# Substitutions in a nanobody directed at a Nostoc low-complexity protein

The target was a low-complexity protein from an unclassified Nostoc.

Target sequence, possibly a single domain of the protein: MEITTEQLLTKYVAGERNFAGIDLKRATDTAGIELLKGANLRGINLRGANLHSADLKGVDLSRAELTGANLCSADLRGANLSEAILVGANLRSASLGSANLTCACLESANLIPI

Starting nanobody (each chain is numbered sequentially): QVQLAESGGGLVQPGGSLRLSCSASGGTSDIFYTGWYRQAPGKQRELVASIYTNGGEVTNYADSVKGRFTISRDNVEKRVYLEMNNLKPEDTAVYYCNALSVSGSYWGQGTQVTVSS

Computed backbone of the complex, before any changes:
Amino acid sequence: MEITTEQLLTKYVAGERNFAGIDLKRATDTAGIELLKGANLRGINLRGANLHSADLKGVDLSRAELTGANLCSADLRGANLSEAILVGANLRSASLGSANLTCACLESANLIPI
Amino acid sequence: QVQLAESGGGLVQPGGSLRLSCSASGGTSDIFYTGWYRQAPGKQRELVASIYTNGGEVTNYADSVKGRFTISRDNVEKRVYLEMNNLKPEDTAVYYCNALSVSGSYWGQGTQVTVSS
């Protein structure tokens, strides 16, 4: 299911945590591109989600379920991924500078090249 | 539902300061994000500063304004401020506030900031 960044945030704040398998629609304007920067998405379930090329700078994804998520080419600089479950996630070409990966589970994650 | 009004714009000399205010009315208790954006003639709207309040207060700034601009929130008066110091001609733009609530996204009509000798 394809959703926008705004829909993701408003649903999360309304209490929704299950976003497994979503296709995050890439924003084409600067307001939409910057909207997730610094957002609190702690504990979100994004299992199998398509987050290809998403701008996730500074996002709080601590304790997020990201098993099998597609994060190829995503910008995760400064993101908080502490305790996130990234088993089998595709992080090929993702930008992870200054990201917090404390206690994250990266078993079988694709990190090449980052 | 939510109605936003910006104020505090004006004409200022380079190096000067202005404080923008974004006030919200209507169903304001659900607002979890406020962003200040600006648009100069012929350019795309860009984020200047933002504040999230779901799970603590988190602020963000565009690289071009870091160290000069400060976003802050007053929960008692239901206002979000943008304090702009050391203003430069390139800061000239219409400044808009944007708020997100569980019911949707809202924009003010904008306030003009002009930095000129």

Every structure and outcome reported here was a model's prediction rather than an experimental finding.

## CDR2 position 52

One would have expected the p.Tyr52Asn design to bind the target about as tightly as the starting nanobody, which remained the incumbent. Binder Tyr52 had rested against target Leu9, Gly38 and Ala39 and hydrogen-bonded to the Leu35 backbone. The shorter asparagine only grazed this site, while binder Asn54 gained packing against target Asn40. The tyrosine ring therefore appeared dispensable.

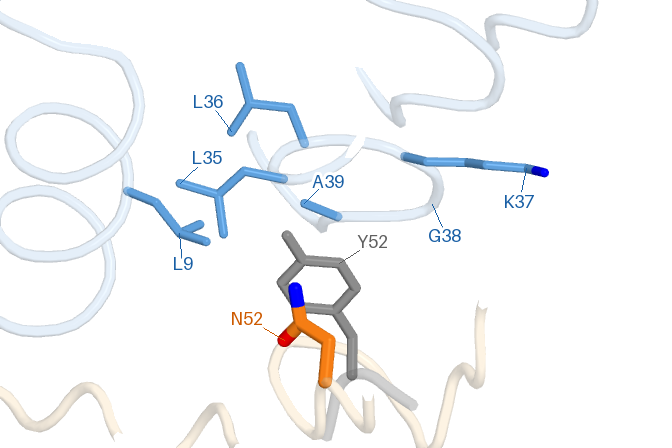
The p.Tyr52Asn substitution, with the old side chain gray, the new one orange, and target Leu9 and Leu35 to Ala39 blue. Dashes in these pictures mark polar contacts in a single prediction; the text follows the consensus of the predictions, so the two can differ.

According to the prediction, p.Tyr52Gln left binding about the same. Glutamine gave up the ring's packing but hydrogen-bonded to the backbone of target Leu35 and Lys37, which may have compensated. Nearby, binder Asn54 exchanged its backbone hydrogen bond to target Asn40 for a packing contact.

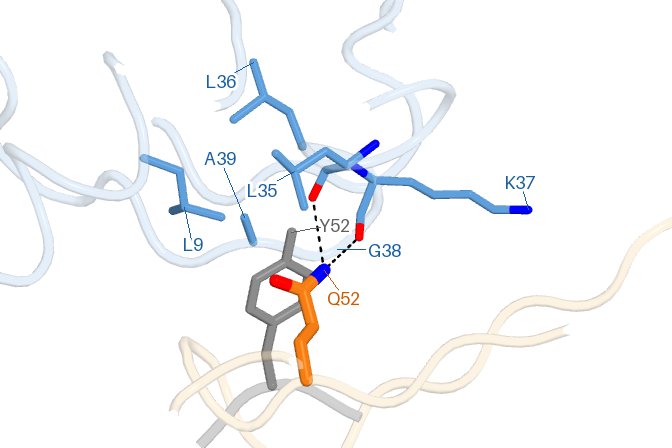
The p.Tyr52Gln substitution beside target Leu9 and Leu35 to Ala39.

## CDR3 and CDR1 along the target helix

The p.Ser101Asp design was predicted to gain affinity and became the incumbent, so all later designs carried Asp101. Serine and aspartate at this CDR3 position both made only marginal contact with target Thr10. The substitution added a negative charge, but the contacts did not explain the gain.

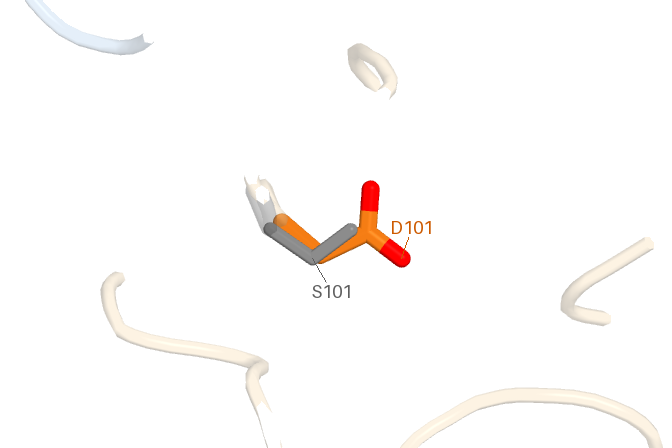
The p.Ser101Asp substitution, with no target residue near enough to be drawn.

With p.Phe32Val present, the binder's hold on the target was expected to loosen. In CDR1, Phe32 had covered Leu9, Thr10 and Val13 of the target helix, whereas valine reached only Val13. Binder Tyr52, Asn54 and Leu100 also lost packing against target Leu9, Val13 and Leu35, respectively. A new hydrogen bond from binder Ser105 to target Glu6 apparently could not offset the reduced nonpolar contact.

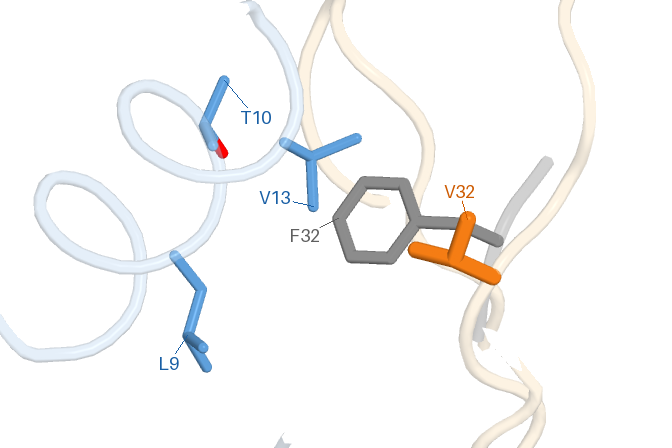
The p.Phe32Val substitution beside target Leu9, Thr10 and Val13.

The p.Gly104His substitution was evaluated for its effect on binding, and the computed call was unfavorable. Both residues merely brushed target Glu6, but the adjacent binder Ser105 lost its backbone hydrogen bond to that glutamate. Glycine permits backbone angles that strain other residues, so CDR3 may have depended on that freedom.

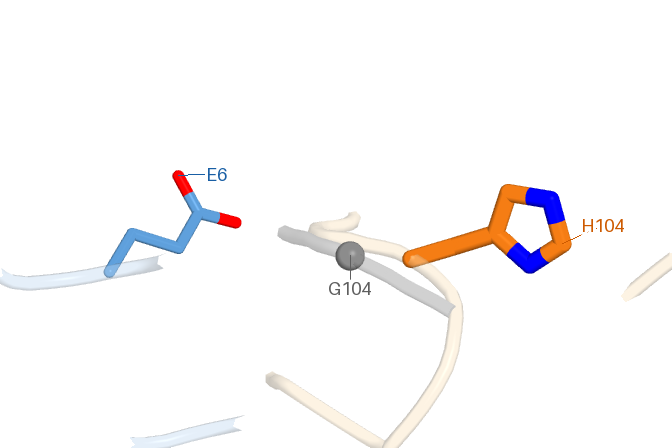
The p.Gly104His substitution beside target Glu6.

## CDR2 along the target loop

One would have expected the p.Tyr52Ile design to bind about as tightly as the incumbent, which was retained. Of the tyrosine's partners, isoleucine kept only target Ala39, and binder Asn54 gained packing against target Asn40. Binder Arg45 and Ser105 lost their backbone hydrogen bonds to target Thr30 and Glu6, and binder Trp107 lost its packing against target Ala31, all with little apparent net cost.

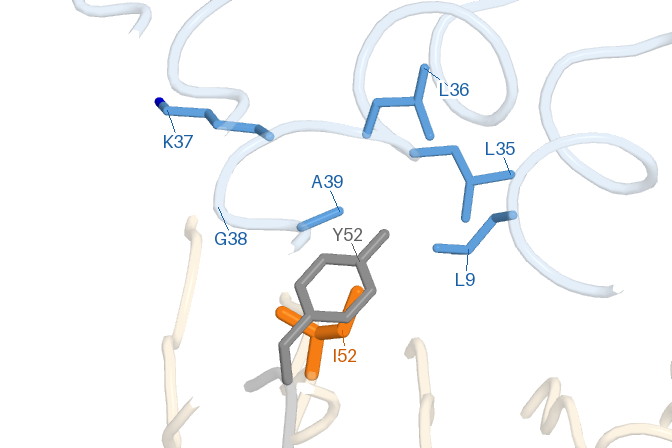
The p.Tyr52Ile substitution beside target Leu9 and Leu35 to Ala39.

As modelled, p.Tyr52Leu made binding little different. Leucine likewise leaned only on target Ala39. Binder Asn54 and Leu100 gained packing against target Asn40 and Glu6, while binder Arg45, Asn54 and Ser105 lost backbone hydrogen bonds. Neither an aliphatic side chain nor an amide had improved on tyrosine, which stayed in place.

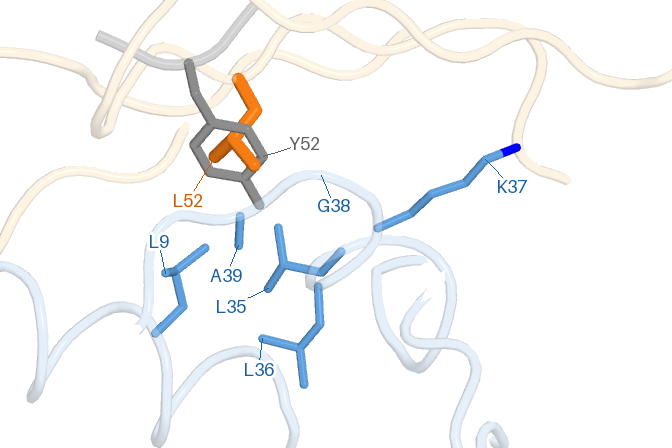
The p.Tyr52Leu substitution beside target Leu9 and Leu35 to Ala39.

The p.Val58Thr design was predicted to keep roughly the incumbent's affinity and was not carried forward. Threonine sat against target Gly38 just as valine had. These side chains are similar in size and both branch at the beta carbon, suggesting that shape mattered more than polarity here.

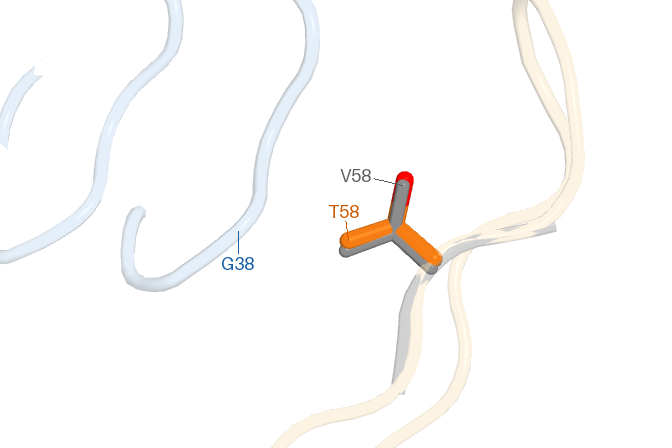
The p.Val58Thr substitution beside target Gly38.

## CDR1 position 32

With p.Phe32Tyr in place, the binder's predicted hold loosened greatly. The ring still lay against target Leu9 and Val13, but a hydrogen bond replaced the packing against Thr10. Partly burying a hydroxyl strips it of water, and on this largely nonpolar patch the new bond may not have repaid that cost.

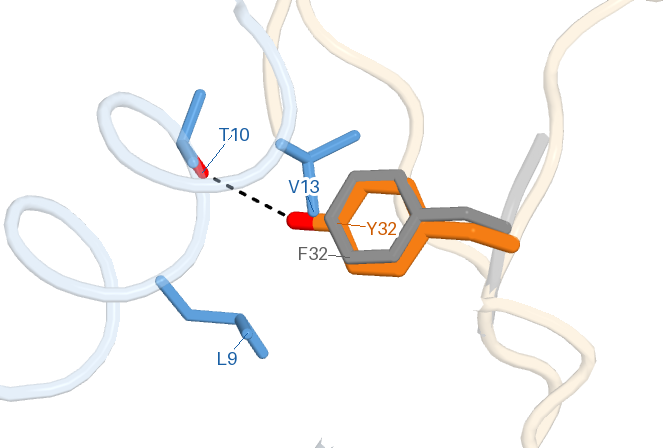
The p.Phe32Tyr substitution beside target Leu9, Thr10 and Val13.

## CDR2 around target Gly38

When p.Val58Leu was evaluated, the predicted effect on binding was unfavorable. Although larger than valine, leucine turned close contact with target Gly38 into a glancing one. Glycine offers only backbone to rest on, and a side chain that branches farther out probably fitted that surface less well.

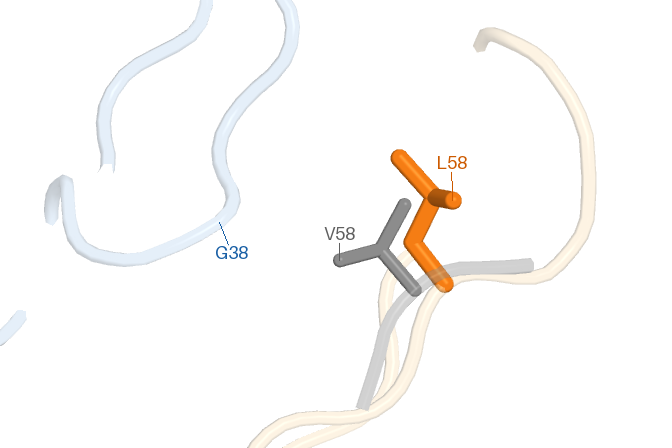
The p.Val58Leu substitution beside target Gly38.

One would have expected the p.Tyr52His design to bind far more tightly, and it became the incumbent. Histidine gave up target Leu9 but preserved the packing against Gly38 and Ala39 and the hydrogen bond to the Leu35 backbone, adding another to the Lys37 backbone. Glutamine had made those bonds without the packing, so the compact, polar ring plausibly succeeded by supplying both.

Other shifts may have contributed. Binder Tyr37 traded contact with target Ala31 for a hydrogen bond to the backbone of target Ile33. Binder Ser105 now bonded to target Glu6 through its side chain instead of its backbone, and binder Arg45 lost its backbone bond to target Thr30.

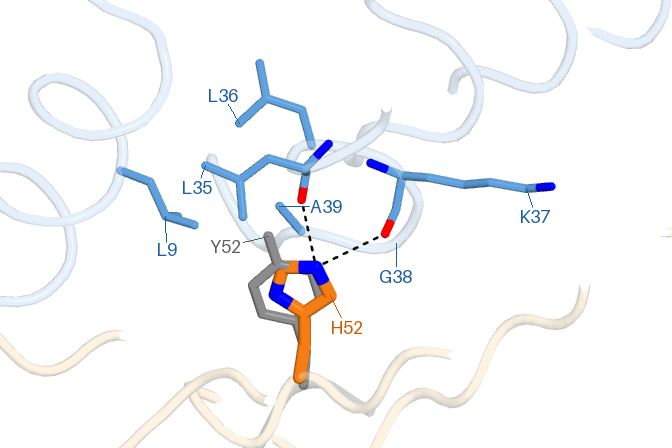
The p.Tyr52His substitution beside target Leu9 and Leu35 to Ala39.

In the prediction, p.His52Trp made binding far weaker. The complex could not be modelled reliably, so the fate of the histidine's contacts with the target loop was unknown. The indole may have been too bulky for the site.

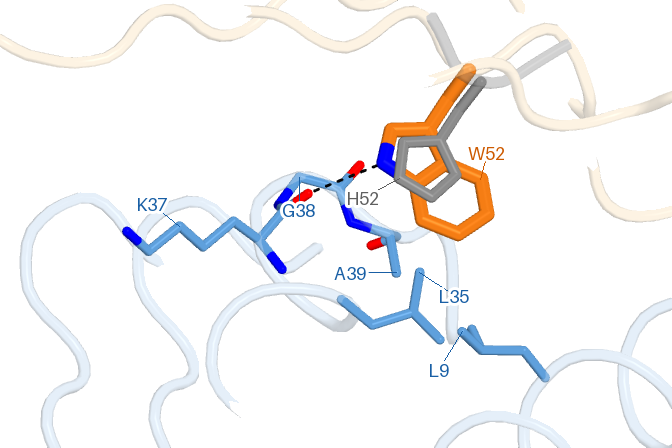
The p.His52Trp substitution with target Leu9, Leu35, Lys37, Gly38 and Ala39.

The p.His52Arg design was predicted to lose a great deal of affinity. Arginine hydrogen-bonded to the backbone of target Leu35, Lys37 and Gly38 and still met Ala39, but neither it nor binder Val58 packed against Gly38. Binder Tyr37 and Asn60 lost their bonds to the target backbone, although Tyr37 and Asn54 gained contacts with target Ala31 and Asn40. The long, charged side chain seemed to obtain its hydrogen bonds at the expense of the surrounding fit.

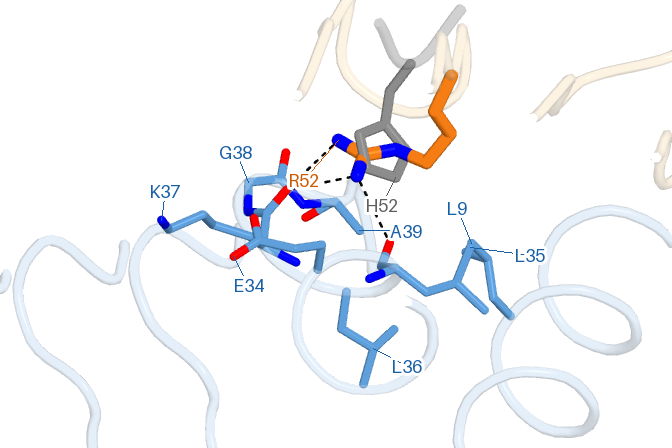
The p.His52Arg substitution beside target Leu9 and Glu34 to Ala39.

## CDR3 and CDR1 around target Leu35

Once p.Leu100Arg was present, the binder's grip was expected to loosen. Leu100 in CDR3 had bridged target Thr10 in the helix and Leu35 in the loop, whereas arginine lay against Glu6. Binder Phe32 and Val102 lost packing against target Thr10 and Val13, and binder Tyr37 lost its bond to target Ile33, though binder Trp107 gained target Ala31. Proximity to an opposite charge apparently could not replace the hydrophobic bridge.

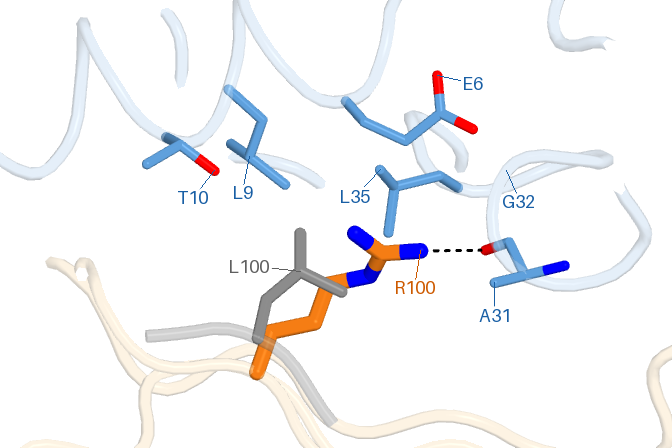
The p.Leu100Arg substitution among target residues including Glu6, Thr10 and Leu35.

Evaluation of p.Tyr33Arg gave an unfavorable prediction for binding. Both side chains at this CDR1 position contacted target Leu35. Binder Asn54 gained a hydrogen bond to the backbone of target Asn40, binder Leu100 gained target Leu9, and binder Ser105 reverted to bonding target Glu6 through its own backbone. These contacts did not clearly explain the loss, though an aromatic ring may have suited the target leucine better than a charged group.

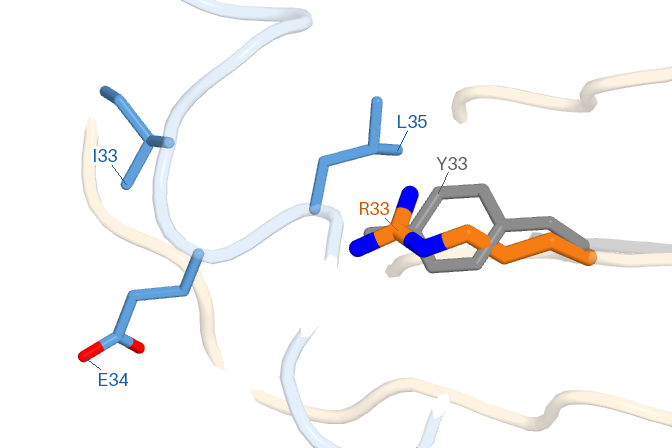
The p.Tyr33Arg substitution beside target Ile33, Glu34 and Leu35.

## The valines of CDR3 and CDR2

One would have expected the p.Val102Trp design to bind far more weakly than the incumbent. Binder Val102 had nestled against Val13 and Ala14 of the target helix, while tryptophan retained only Ala14. The large ring probably could not settle where the small side chain had fitted.

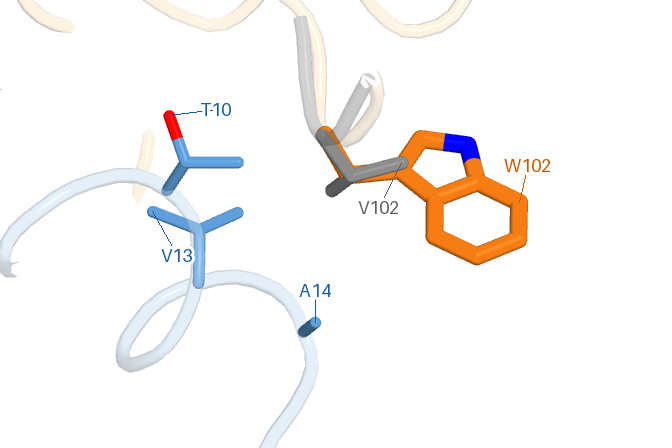
The p.Val102Trp substitution beside target Thr10, Val13 and Ala14.

As computed, p.Val58Phe made binding much weaker. Like leucine, phenylalanine only skimmed target Gly38, where valine had fitted closely. Binder Tyr37 lost its hydrogen bond to target Ile33, and both it and binder Trp107 gained contact with target Ala31, suggesting that the added bulk had shifted the interface.

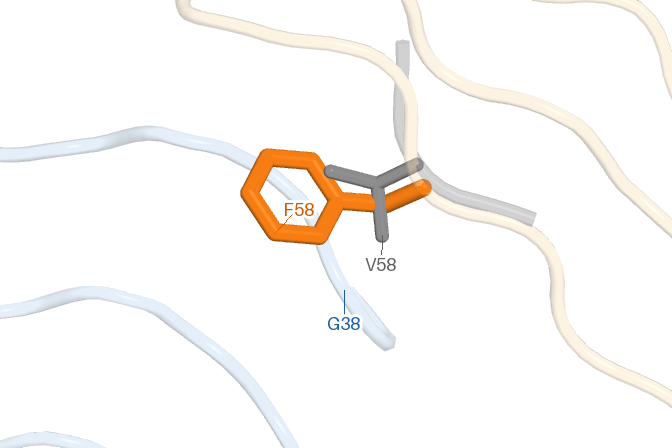
The p.Val58Phe substitution beside target Gly38.

## The interface as a whole

The best design was p.Tyr52His + p.Ser101Asp. It was predicted to bind far better than the starting nanobody, and its interface was modelled with moderate confidence.

Final sequence: QVQLAESGGGLVQPGGSLRLSCSASGGTSDIFYTGWYRQAPGKQRELVASIHTNGGEVTNYADSVKGRFTISRDNVEKRVYLEMNNLKPEDTAVYYCNALDVSGSYWGQGTQVTVSS

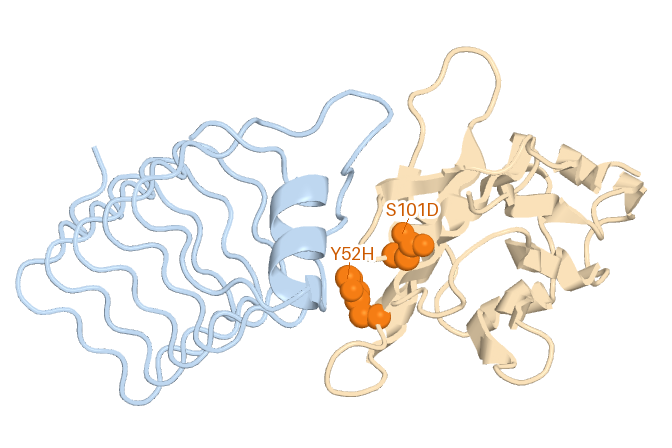
The final complex, with the target pale blue, the binder pale orange and the side chains of p.Tyr52His + p.Ser101Asp as orange spheres.

Against the target helix, the predictions favored nonpolar binder side chains of matching size: Phe32 across target Leu9, Thr10 and Val13, Val102 against target Val13 and Ala14, and Leu100 between target Thr10 and the loop's Leu35. Beside these, they favored binder Asp101, for unclear reasons, and Gly104 next to the hydrogen bond from Ser105 to target Glu6.

Against the target loop, they favored close pairing with the backbone. Binder position 52 tolerated several residues but did best with histidine, which combined hydrogen bonding with packing. Position 58 suited a small beta-branched residue, valine or threonine, and position 33 suited tyrosine over arginine. Binder framework residues Tyr37, Arg45, Leu47 and Asn60 also met this loop but were never varied.

The predictions disfavored extra bulk at binder positions 58, 102 and 104, tryptophan at 52, arginine at 33, 52 or 100, and either a smaller side chain or an added hydroxyl at 32. Overall, they favored extra hydrogen bonds only where close packing was largely preserved.